# Side-chain replacements in a minibinder against a TssQ family lipoprotein

The target is a TssQ family T6SS-associated lipoprotein from Gammaproteobacteria, possibly one domain of it: MVSKKIAVSPVRGARLALVFAFTALLGACAANKPKPVAAPPPDPAEVARQQAEARGKEMLAKGVGEYEAGSYAQAEATLLSPDIWAASDTVKIAALKHLAFTYCVTERPALCRQSFERALQLDPNFDLTPAEHNHPLWGPEFKYAKQTQ

The starting binder is a helical miniprotein of 67 residues: SEEEERREARRAYVRGQRAFAAEAKKKGRSPGKALSENTAEADAFMRKKLGKDADLYEKVKKILRKR

Predicted starting complex, target first:
């Protein structure tokens, strides 16, 4: 017989069953994980890095939007902003990709290739999507940049 | 020369992309994503814009894709 079926106990009467239910609650005071200690205030250096990252992401979104609108001169200026270069490598690589796109569609293939090379220096695993790989203007420049790493 | 032919193909392709982008913008669409992904819509437009002869668009792509 399953030992939990000892709850078919000789304990008679509803009040004894209620007492057993209440005494079972006494065992529920098991130690939980420690209460979360109030976190210390964020390190000022970490806050500064997070703020620089937020500014870089905002500038990246602006530059990508300008590229997507076909405003290539504006996109170039925005994607070269110091706020991007103060941010994480993730932000820098995305900016370099869109700079390369901008340079290639504005007849500057050498700058296009150099932008891809810089992205690959930050992350050797950087890659274009399959849909982007075969673009006639930048596909060959990206292939060249990968082969010369 | 081969270098001049490649440069002229690049100019032709860029003109087609700018024309596509202008038309996509009039329709309230994002031209950059379509061009970046070489969608069937962008490809069909570029084919029409870049060539009056049946083979010109493919010749331009072939010249540009050689490195």
């Amino acid at each position: 017989m399953v030992s939990k079926k000892i709850a078919v106990s000789p304990v008679r009467g509803a009040r004894l069953a209620l007492v057993f239910a209440f005494t079972a609650l006494l065992g529920a005071c098991a130690a939980n994980k420690p209460k979360p200690v109030a976190a210390p205030p964020p390190d000022p250096a970490e806050v500064a890095r997070q703020q620089a990252e937020a500014r870089g992401k905002e500038m990246l979104a602006k530059g990508v939007g300008e590229y997507e609108a076909g405003s290539y001169a504006q996109a170039e200026a925005t994607l070269l902003s110091p706020d991007i270069w103060a941010a994480s490598d993730t932000v820098k690589i995305a900016a370099l990709k869109h700079l390369a796109f901008t340079y290639c569609v504005t007849e500057r293939p050498a700058l296009c290739r150099q932008s891809f090379e810089r992205a690959l220096q930050l992350d050797p695993n950087f890659d274009l999507t399959p849909a982007e790989h075969n673009h006639p203007l930048w596909g060959p420049e990206f292939k060249y940049a990968k082969q010369t790493q | 020369s081969e270098e001049e032919e490649r440069r002229e193909a690049r100019r032709a392709y860029v003109r087609g992309q700018r024309a596509f982008a202008a038309e996509a913008k009039k329709k309230g669409r994002s031209p950059g994503k379509a061009l970046s992904e070489n969608t069937a819509e962008a490809d069909a437009f570029m084919r029409k814009k870049l060539g009056k002869d049946a083979d010109l668009y493919e010749k331009v792509k072939k010249i540009l894709r050689k490195r």

The site centres on a target loop, N134 to W138, and the helices around it. Binder Y13, V14, K61 and L64 cover the loop's nonpolar P136 and L137, while binder Q17 hydrogen-bonds to its H135. On one side, binder R11 forms a salt bridge with target E107. On another, the binder's second helix meets target E68, A69 and W138.

All structures, gains and losses described here are computed estimates, not measurements. Each variant is built on and compared with the incumbent, the best design up to that point.

## R to K at position 18 and L to I at position 64

Binder R18, in the first helix, grazes target V105 and T106, while L64, in the fourth, rests on target P136. The variant is expected to be a much weaker binder and is dropped. It has no reliable modelled placement, so contacts cannot explain the loss or assign it to either replacement.

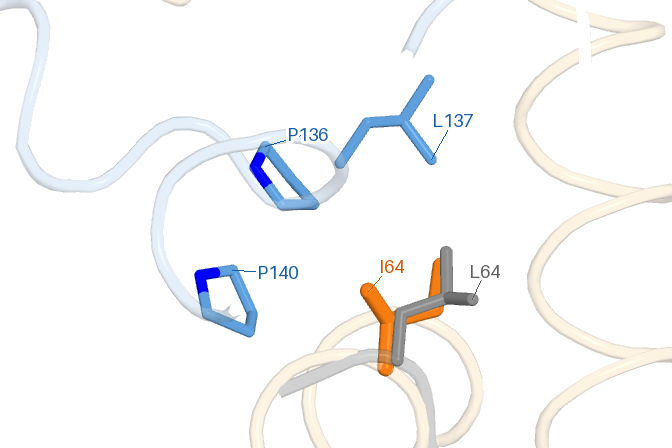
L to I at position 64, with the old side chain gray, the new one orange and target P136, L137 and P140 blue. Here and below, any dashes link polar atoms that lie close in one sampled model; only those that persist from model to model count as bonds in the text.

## S to T at position 36 and R to L at position 65

Binder S36, in the second helix, touches target W138, and R65, in the fourth, hydrogen-bonds to the backbone of target N134. The pair is predicted to be advantageous and gives the new incumbent.

T36 hydrogen-bonds to target Y67 and fits against F101, E132 and W138. L65 lies on target P136 and P140, and binder V14 gains target V105. Threonine keeps a hydroxyl while adding a methyl group among aromatic rings, and leucine suits the nonpolar faces of prolines. Either or both could account for the gain.

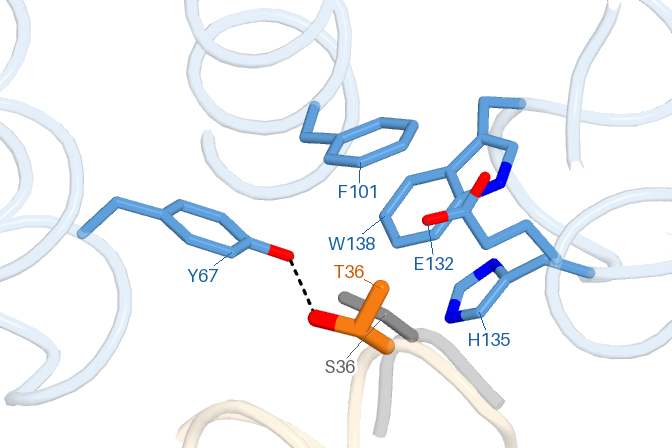
S to T at position 36, with target Y67, F101, E132, H135 and W138.

## P to R at position 31 and T to W at position 36

Binder P31, early in the second helix, sits against target E68 and A69, and T36 bonds to target Y67. This variant is expected to be a weaker binder, so the incumbent stays.

R31 bonds to the backbone of target A69. W36 bonds to target Y72 and touches V105, L137 and W138, but binder S30 and L35 lose their hydrogen bonds to the target. The large ring may displace the helix, though removing proline could also matter.

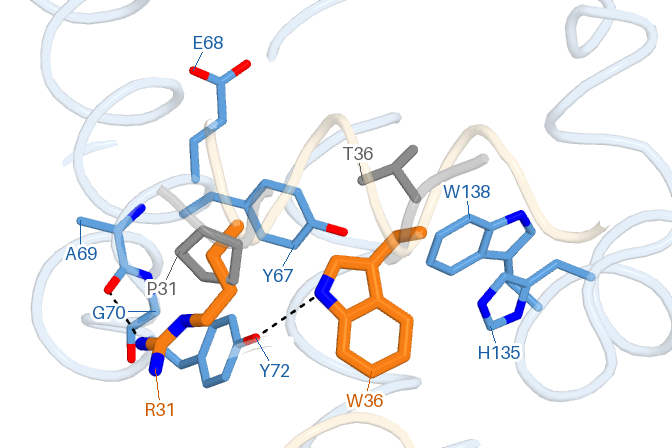
T to W at position 36 and P to R at position 31, with target Y67, A69, Y72 and W138.

## P to N at position 31 and L to I at position 65

Binder P31 contacts target E68 and A69, while L65 spans target P136 and P140. The replacements are predicted to be damaging and are not kept. N31 only brushes E68, I65 reaches P136 alone, and binder R67 loses a salt bridge to target E141. Thinner packing at both positions is a plausible cause.

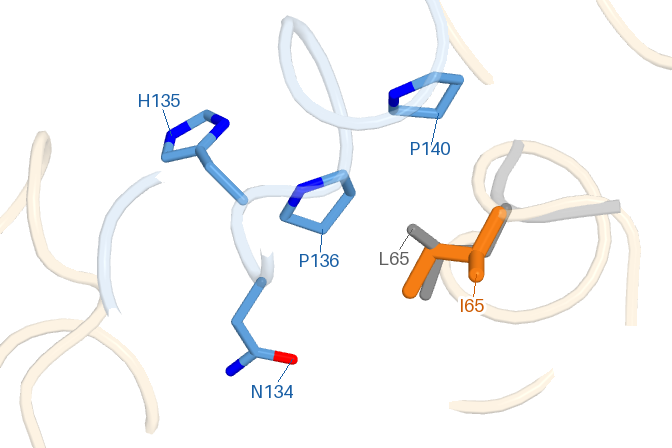
L to I at position 65, with target N134, H135, P136 and P140.

## Q to E at position 17 and L to F at position 64

Binder Q17, in the first helix, bonds to target H135, and L64 leans on target P136. A weaker binder is expected, leaving the incumbent in place. E17 keeps the bond, but F64 moves onto target L137, and binder V14 loses both L137 and V105. The ring may crowd V14, although the new negative charge cannot be ruled out.

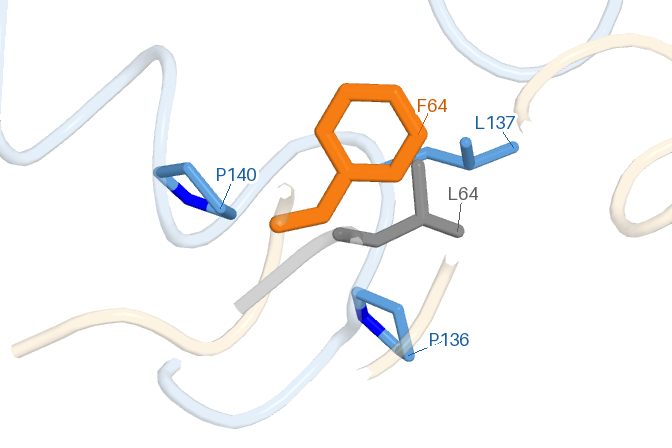
L to F at position 64, with target P136, L137 and P140.

## Y to F at position 13 and L to F at position 65

Binder Y13, in the first helix, covers target P136 and L137, and L65 covers target P136 and P140. The pair is predicted to be damaging and is discarded. Both phenylalanines retain those partners, and F65 adds target N134 and H135, while binder R67 loses P140. The contacts offer no clear explanation, and touching more residues evidently guarantees nothing.

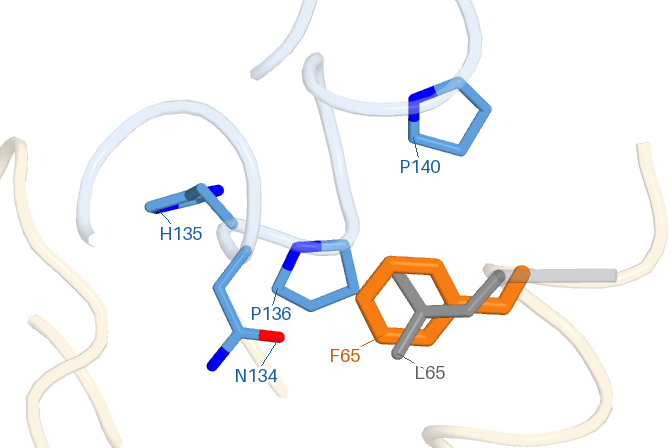
L to F at position 65, with target N134, H135, P136 and P140.

## L to T at position 64

Binder L64 presses against target P136. This single replacement is predicted to be severely damaging, so leucine stays. T64 makes no lasting target contact, and the losses spread to binder V14, P31 and the R11 salt bridge. Threonine is probably too short and polar to cover the proline, a contact that seems to help seat the whole binder.

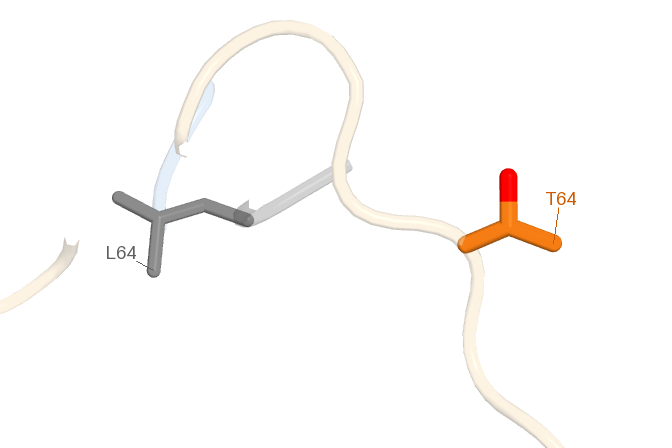
L to T at position 64, with the old binder overlaid on the new pose and no target residue near enough to draw.

## P to W at position 31 and T to W at position 36

Binder P31 meets target E68 and A69, and T36 nestles among target Y67, F101, E132 and W138. The variant is expected to be a far weaker binder and is set aside. Its position on the target is too uncertain to read contacts from. Two bulky rings on one closely docked helix may simply not fit.

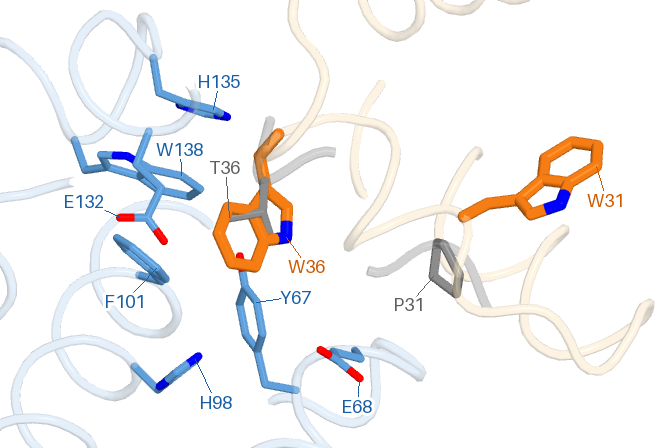
T to W at position 36 and P to W at position 31, with target Y67, E68, F101 and W138.

## Y to V at position 13

Binder Y13 lies over target P136 and L137. Valine is predicted to be damaging, and tyrosine is retained. V13 still touches both residues, but binder V14, P31 and E37 each lose packing, while K33 gains target E68. A small branched side chain probably supports the loop less fully than a broad ring.

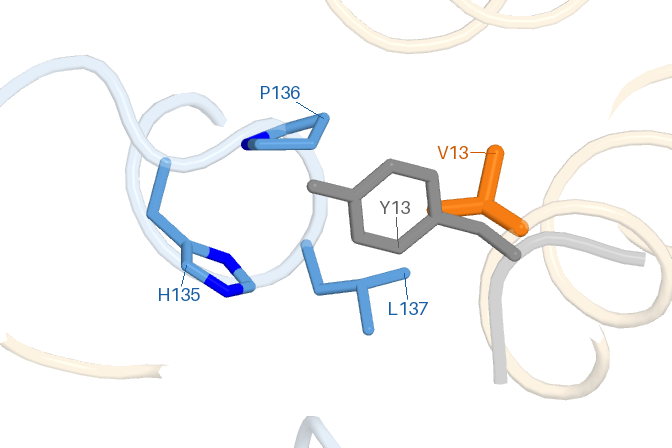
Y to V at position 13, with target H135, P136 and L137.

## L to A at position 35 and L to N at position 56

Binder L35, in the second helix, bonds to target H135 through its backbone. Binder L56, in the fourth, has no consistent target partner. This variant is expected to be a stronger binder and becomes the incumbent.

A35 preserves the bond, which needs no particular side chain, and N56 stays off the target. Binder V14, P31 and T36 actually shed some packing, so the contacts do not explain the gain. A change in how the binder's own helices settle is one possibility.

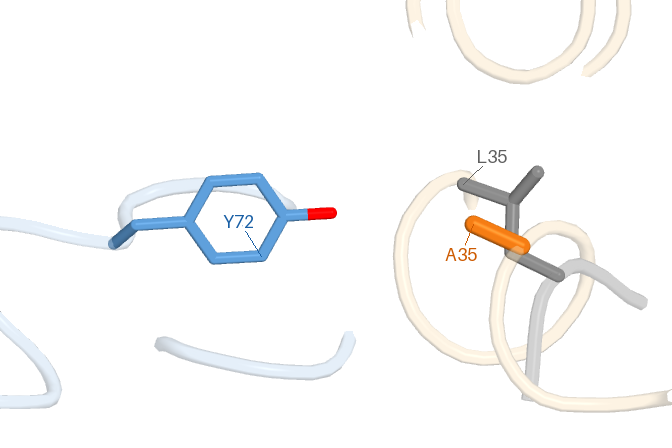
L to A at position 35, with target Y72.

## T to Y at position 36 and E to D at position 37

Binder T36 now bonds to target Y67 and touches F101 and W138, while its neighbour E37 skims target A131. The pair is predicted to be damaging and is not adopted. Y36 touches Y67 and W138 without the hydrogen bond, D37 has no regular contact, and binder R11 loses its salt bridge. Tyrosine's hydroxyl probably sits too far out to stand in for threonine's.

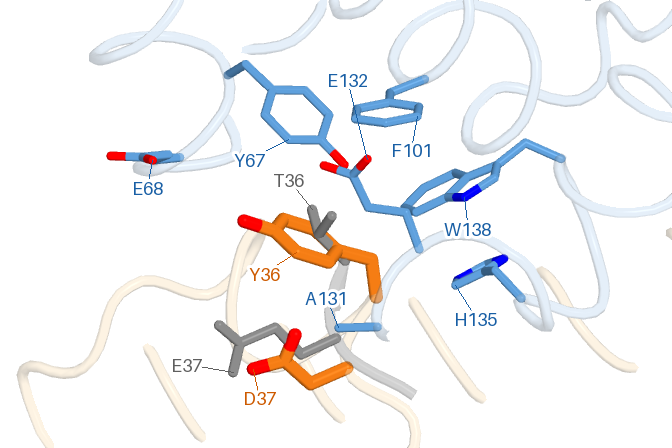
T to Y at position 36 and E to D at position 37, with target Y67, F101, A131 and W138.

## T to L at position 36

Binder T36 offers a hydrogen bond to target Y67 and packing to F101 and W138. With leucine, the design is expected to be a weaker binder, so threonine remains. L36 touches target F101 and E132 but gives up Y67 and W138. This isolated replacement suggests that the pocket values a compact shape and a hydroxyl over extra nonpolar bulk.

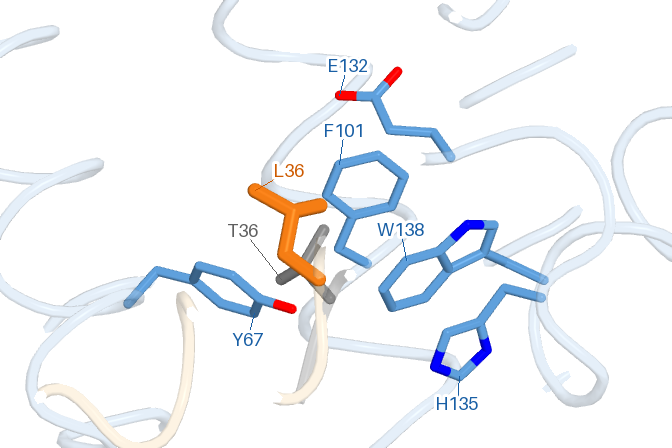
T to L at position 36, with target Y67, F101, E132, H135 and W138.

## L to R at position 64

Binder L64 supplies nonpolar contact with target P136. Arginine is predicted to be highly damaging, and the incumbent holds. R64 bonds to the backbone of target N134 and touches P140, but neither it nor binder L65 now covers P136. Binder R10 also loses target P109. The new hydrogen bond apparently cannot repay that lost packing.

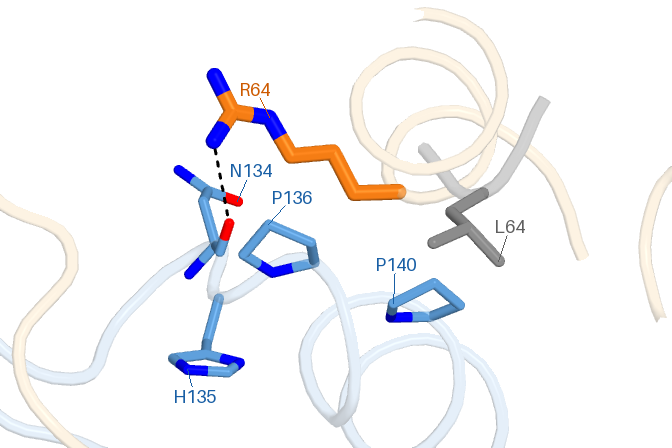
L to R at position 64, with the old binder overlaid on the new pose beside target N134, H135, P136 and P140.

## T to I at position 36 and L to I at position 64

Binder T36 bonds to target Y67, and L64 rests on target P136. A much weaker binder is expected, and neither replacement is kept.

The binder shifts on the target, rearranging the contacts of its first helix. I36 touches target Y67 and F101 but has no hydroxyl to offer, while I64 touches target P136 and L137. The missing bond, the altered branching at position 64, or both may drive the shift.

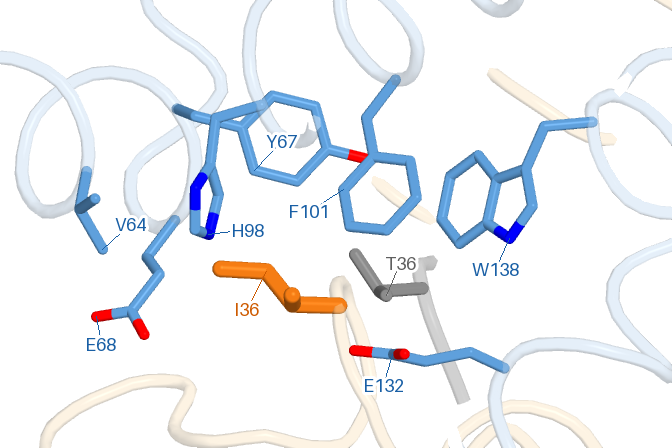
T to I at position 36, with target Y67, F101, E132 and W138.

## R to H at position 11 and L to F at position 64

Binder R11, in the first helix, pairs with the charge of target E107, and L64 contacts target P136. The variant is predicted to be damaging and is dropped. H11 hydrogen-bonds to E107, F64 touches target P136 and L137, and binder Q17 loses its bond to target H135. Giving up a salt bridge for mostly neutral histidine may be costly, as may the larger ring at position 64.

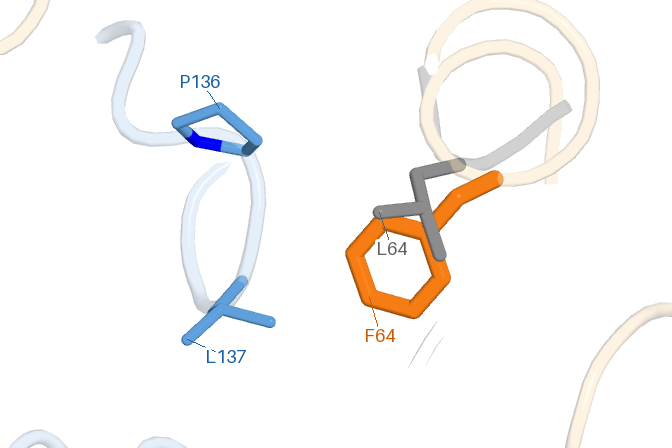
L to F at position 64, with target P136 and L137.

## K to D at position 33 and T to H at position 36

Binder K33, in the second helix, lightly touches target E68, and T36 bonds to target Y67. This variant is expected to be a far weaker binder, so the incumbent stands. H36 contacts the aromatic pocket but bonds to target E132 instead of Y67, and D33 makes no persistent contact. Repulsion between D33 and E68 could contribute, along with histidine's size.

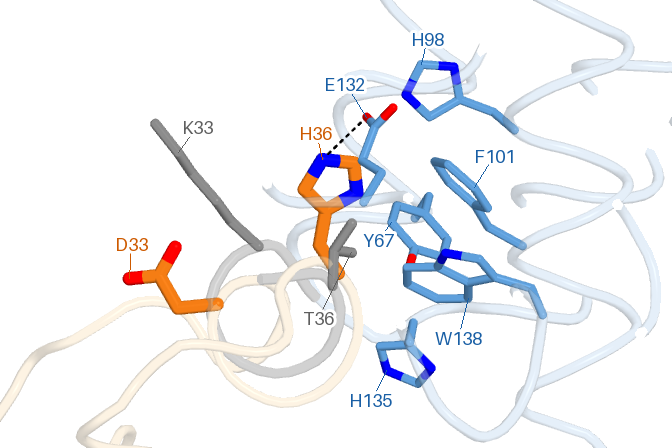
T to H at position 36 and K to D at position 33, with target Y67, F101, E132 and W138.

## R to K at position 18

Binder R18 makes only glancing contact with target V105, T106 and E107. Lysine is predicted to be advantageous and is carried forward. K18 has no stable target partner, and binder V14 and S30 each lose an interaction, so the contacts leave the gain unexplained. The result hints that isoleucine at position 64 caused the loss when the two were paired, although the background differed.

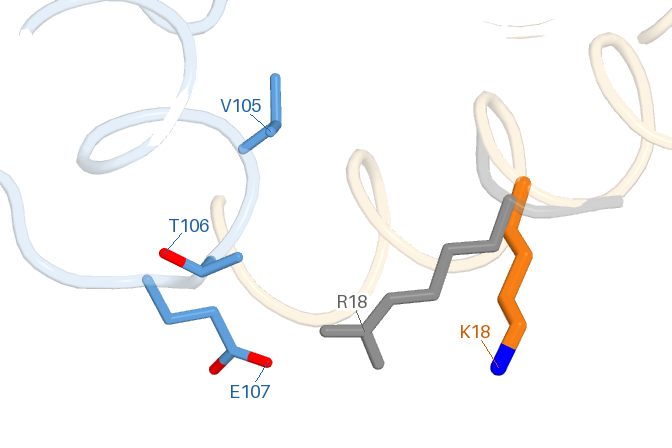
R to K at position 18, with target V105, T106 and E107.

## The resulting design and what the target wants

The best design overall is: SEEEERREARRAYVRGQKAFAAEAKKKGRSPGKAATENTAEADAFMRKKLGKDADNYEKVKKILLKR

It carries R to K at position 18, L to A at position 35, S to T at position 36, L to N at position 56 and R to L at position 65. It is expected to be a much stronger binder than the start, and its interface is modelled with confidence.

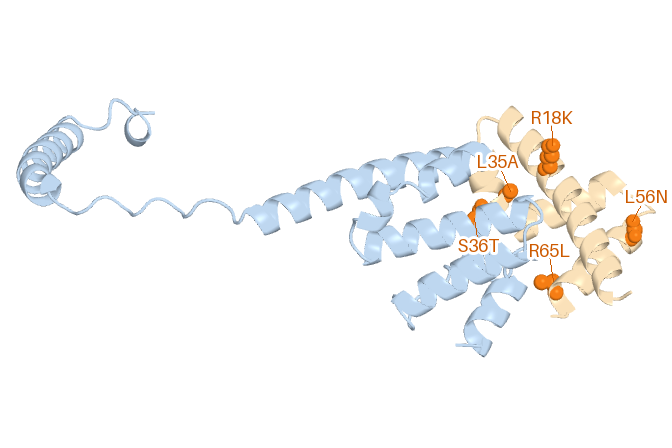
The whole final complex, with the target pale blue, the binder pale orange and side chains that differ from the start as orange spheres.

The predictions favor well-fitted nonpolar cover for target P136, L137 and P140, supplied by binder Y13, V14, L64 and L65. They also favor a small hydroxyl-bearing threonine at position 36, between target Y67, F101 and W138. Around these, the best design keeps binder R11 paired with target E107, binder Q17 bonded to target H135, and backbone bonds from the second helix to target E68 and H135. Binder K18 is favored, as are A35 and N56 together, for reasons the contacts do not reveal.

The predictions most clearly disfavor threonine or arginine at position 64, valine at position 13 and leucine at position 36. With less certainty, because the replacements come in pairs, they also argue against rings or isoleucine at positions 36, 64 and 65, replacing binder P31, and placing an acid beside target E68.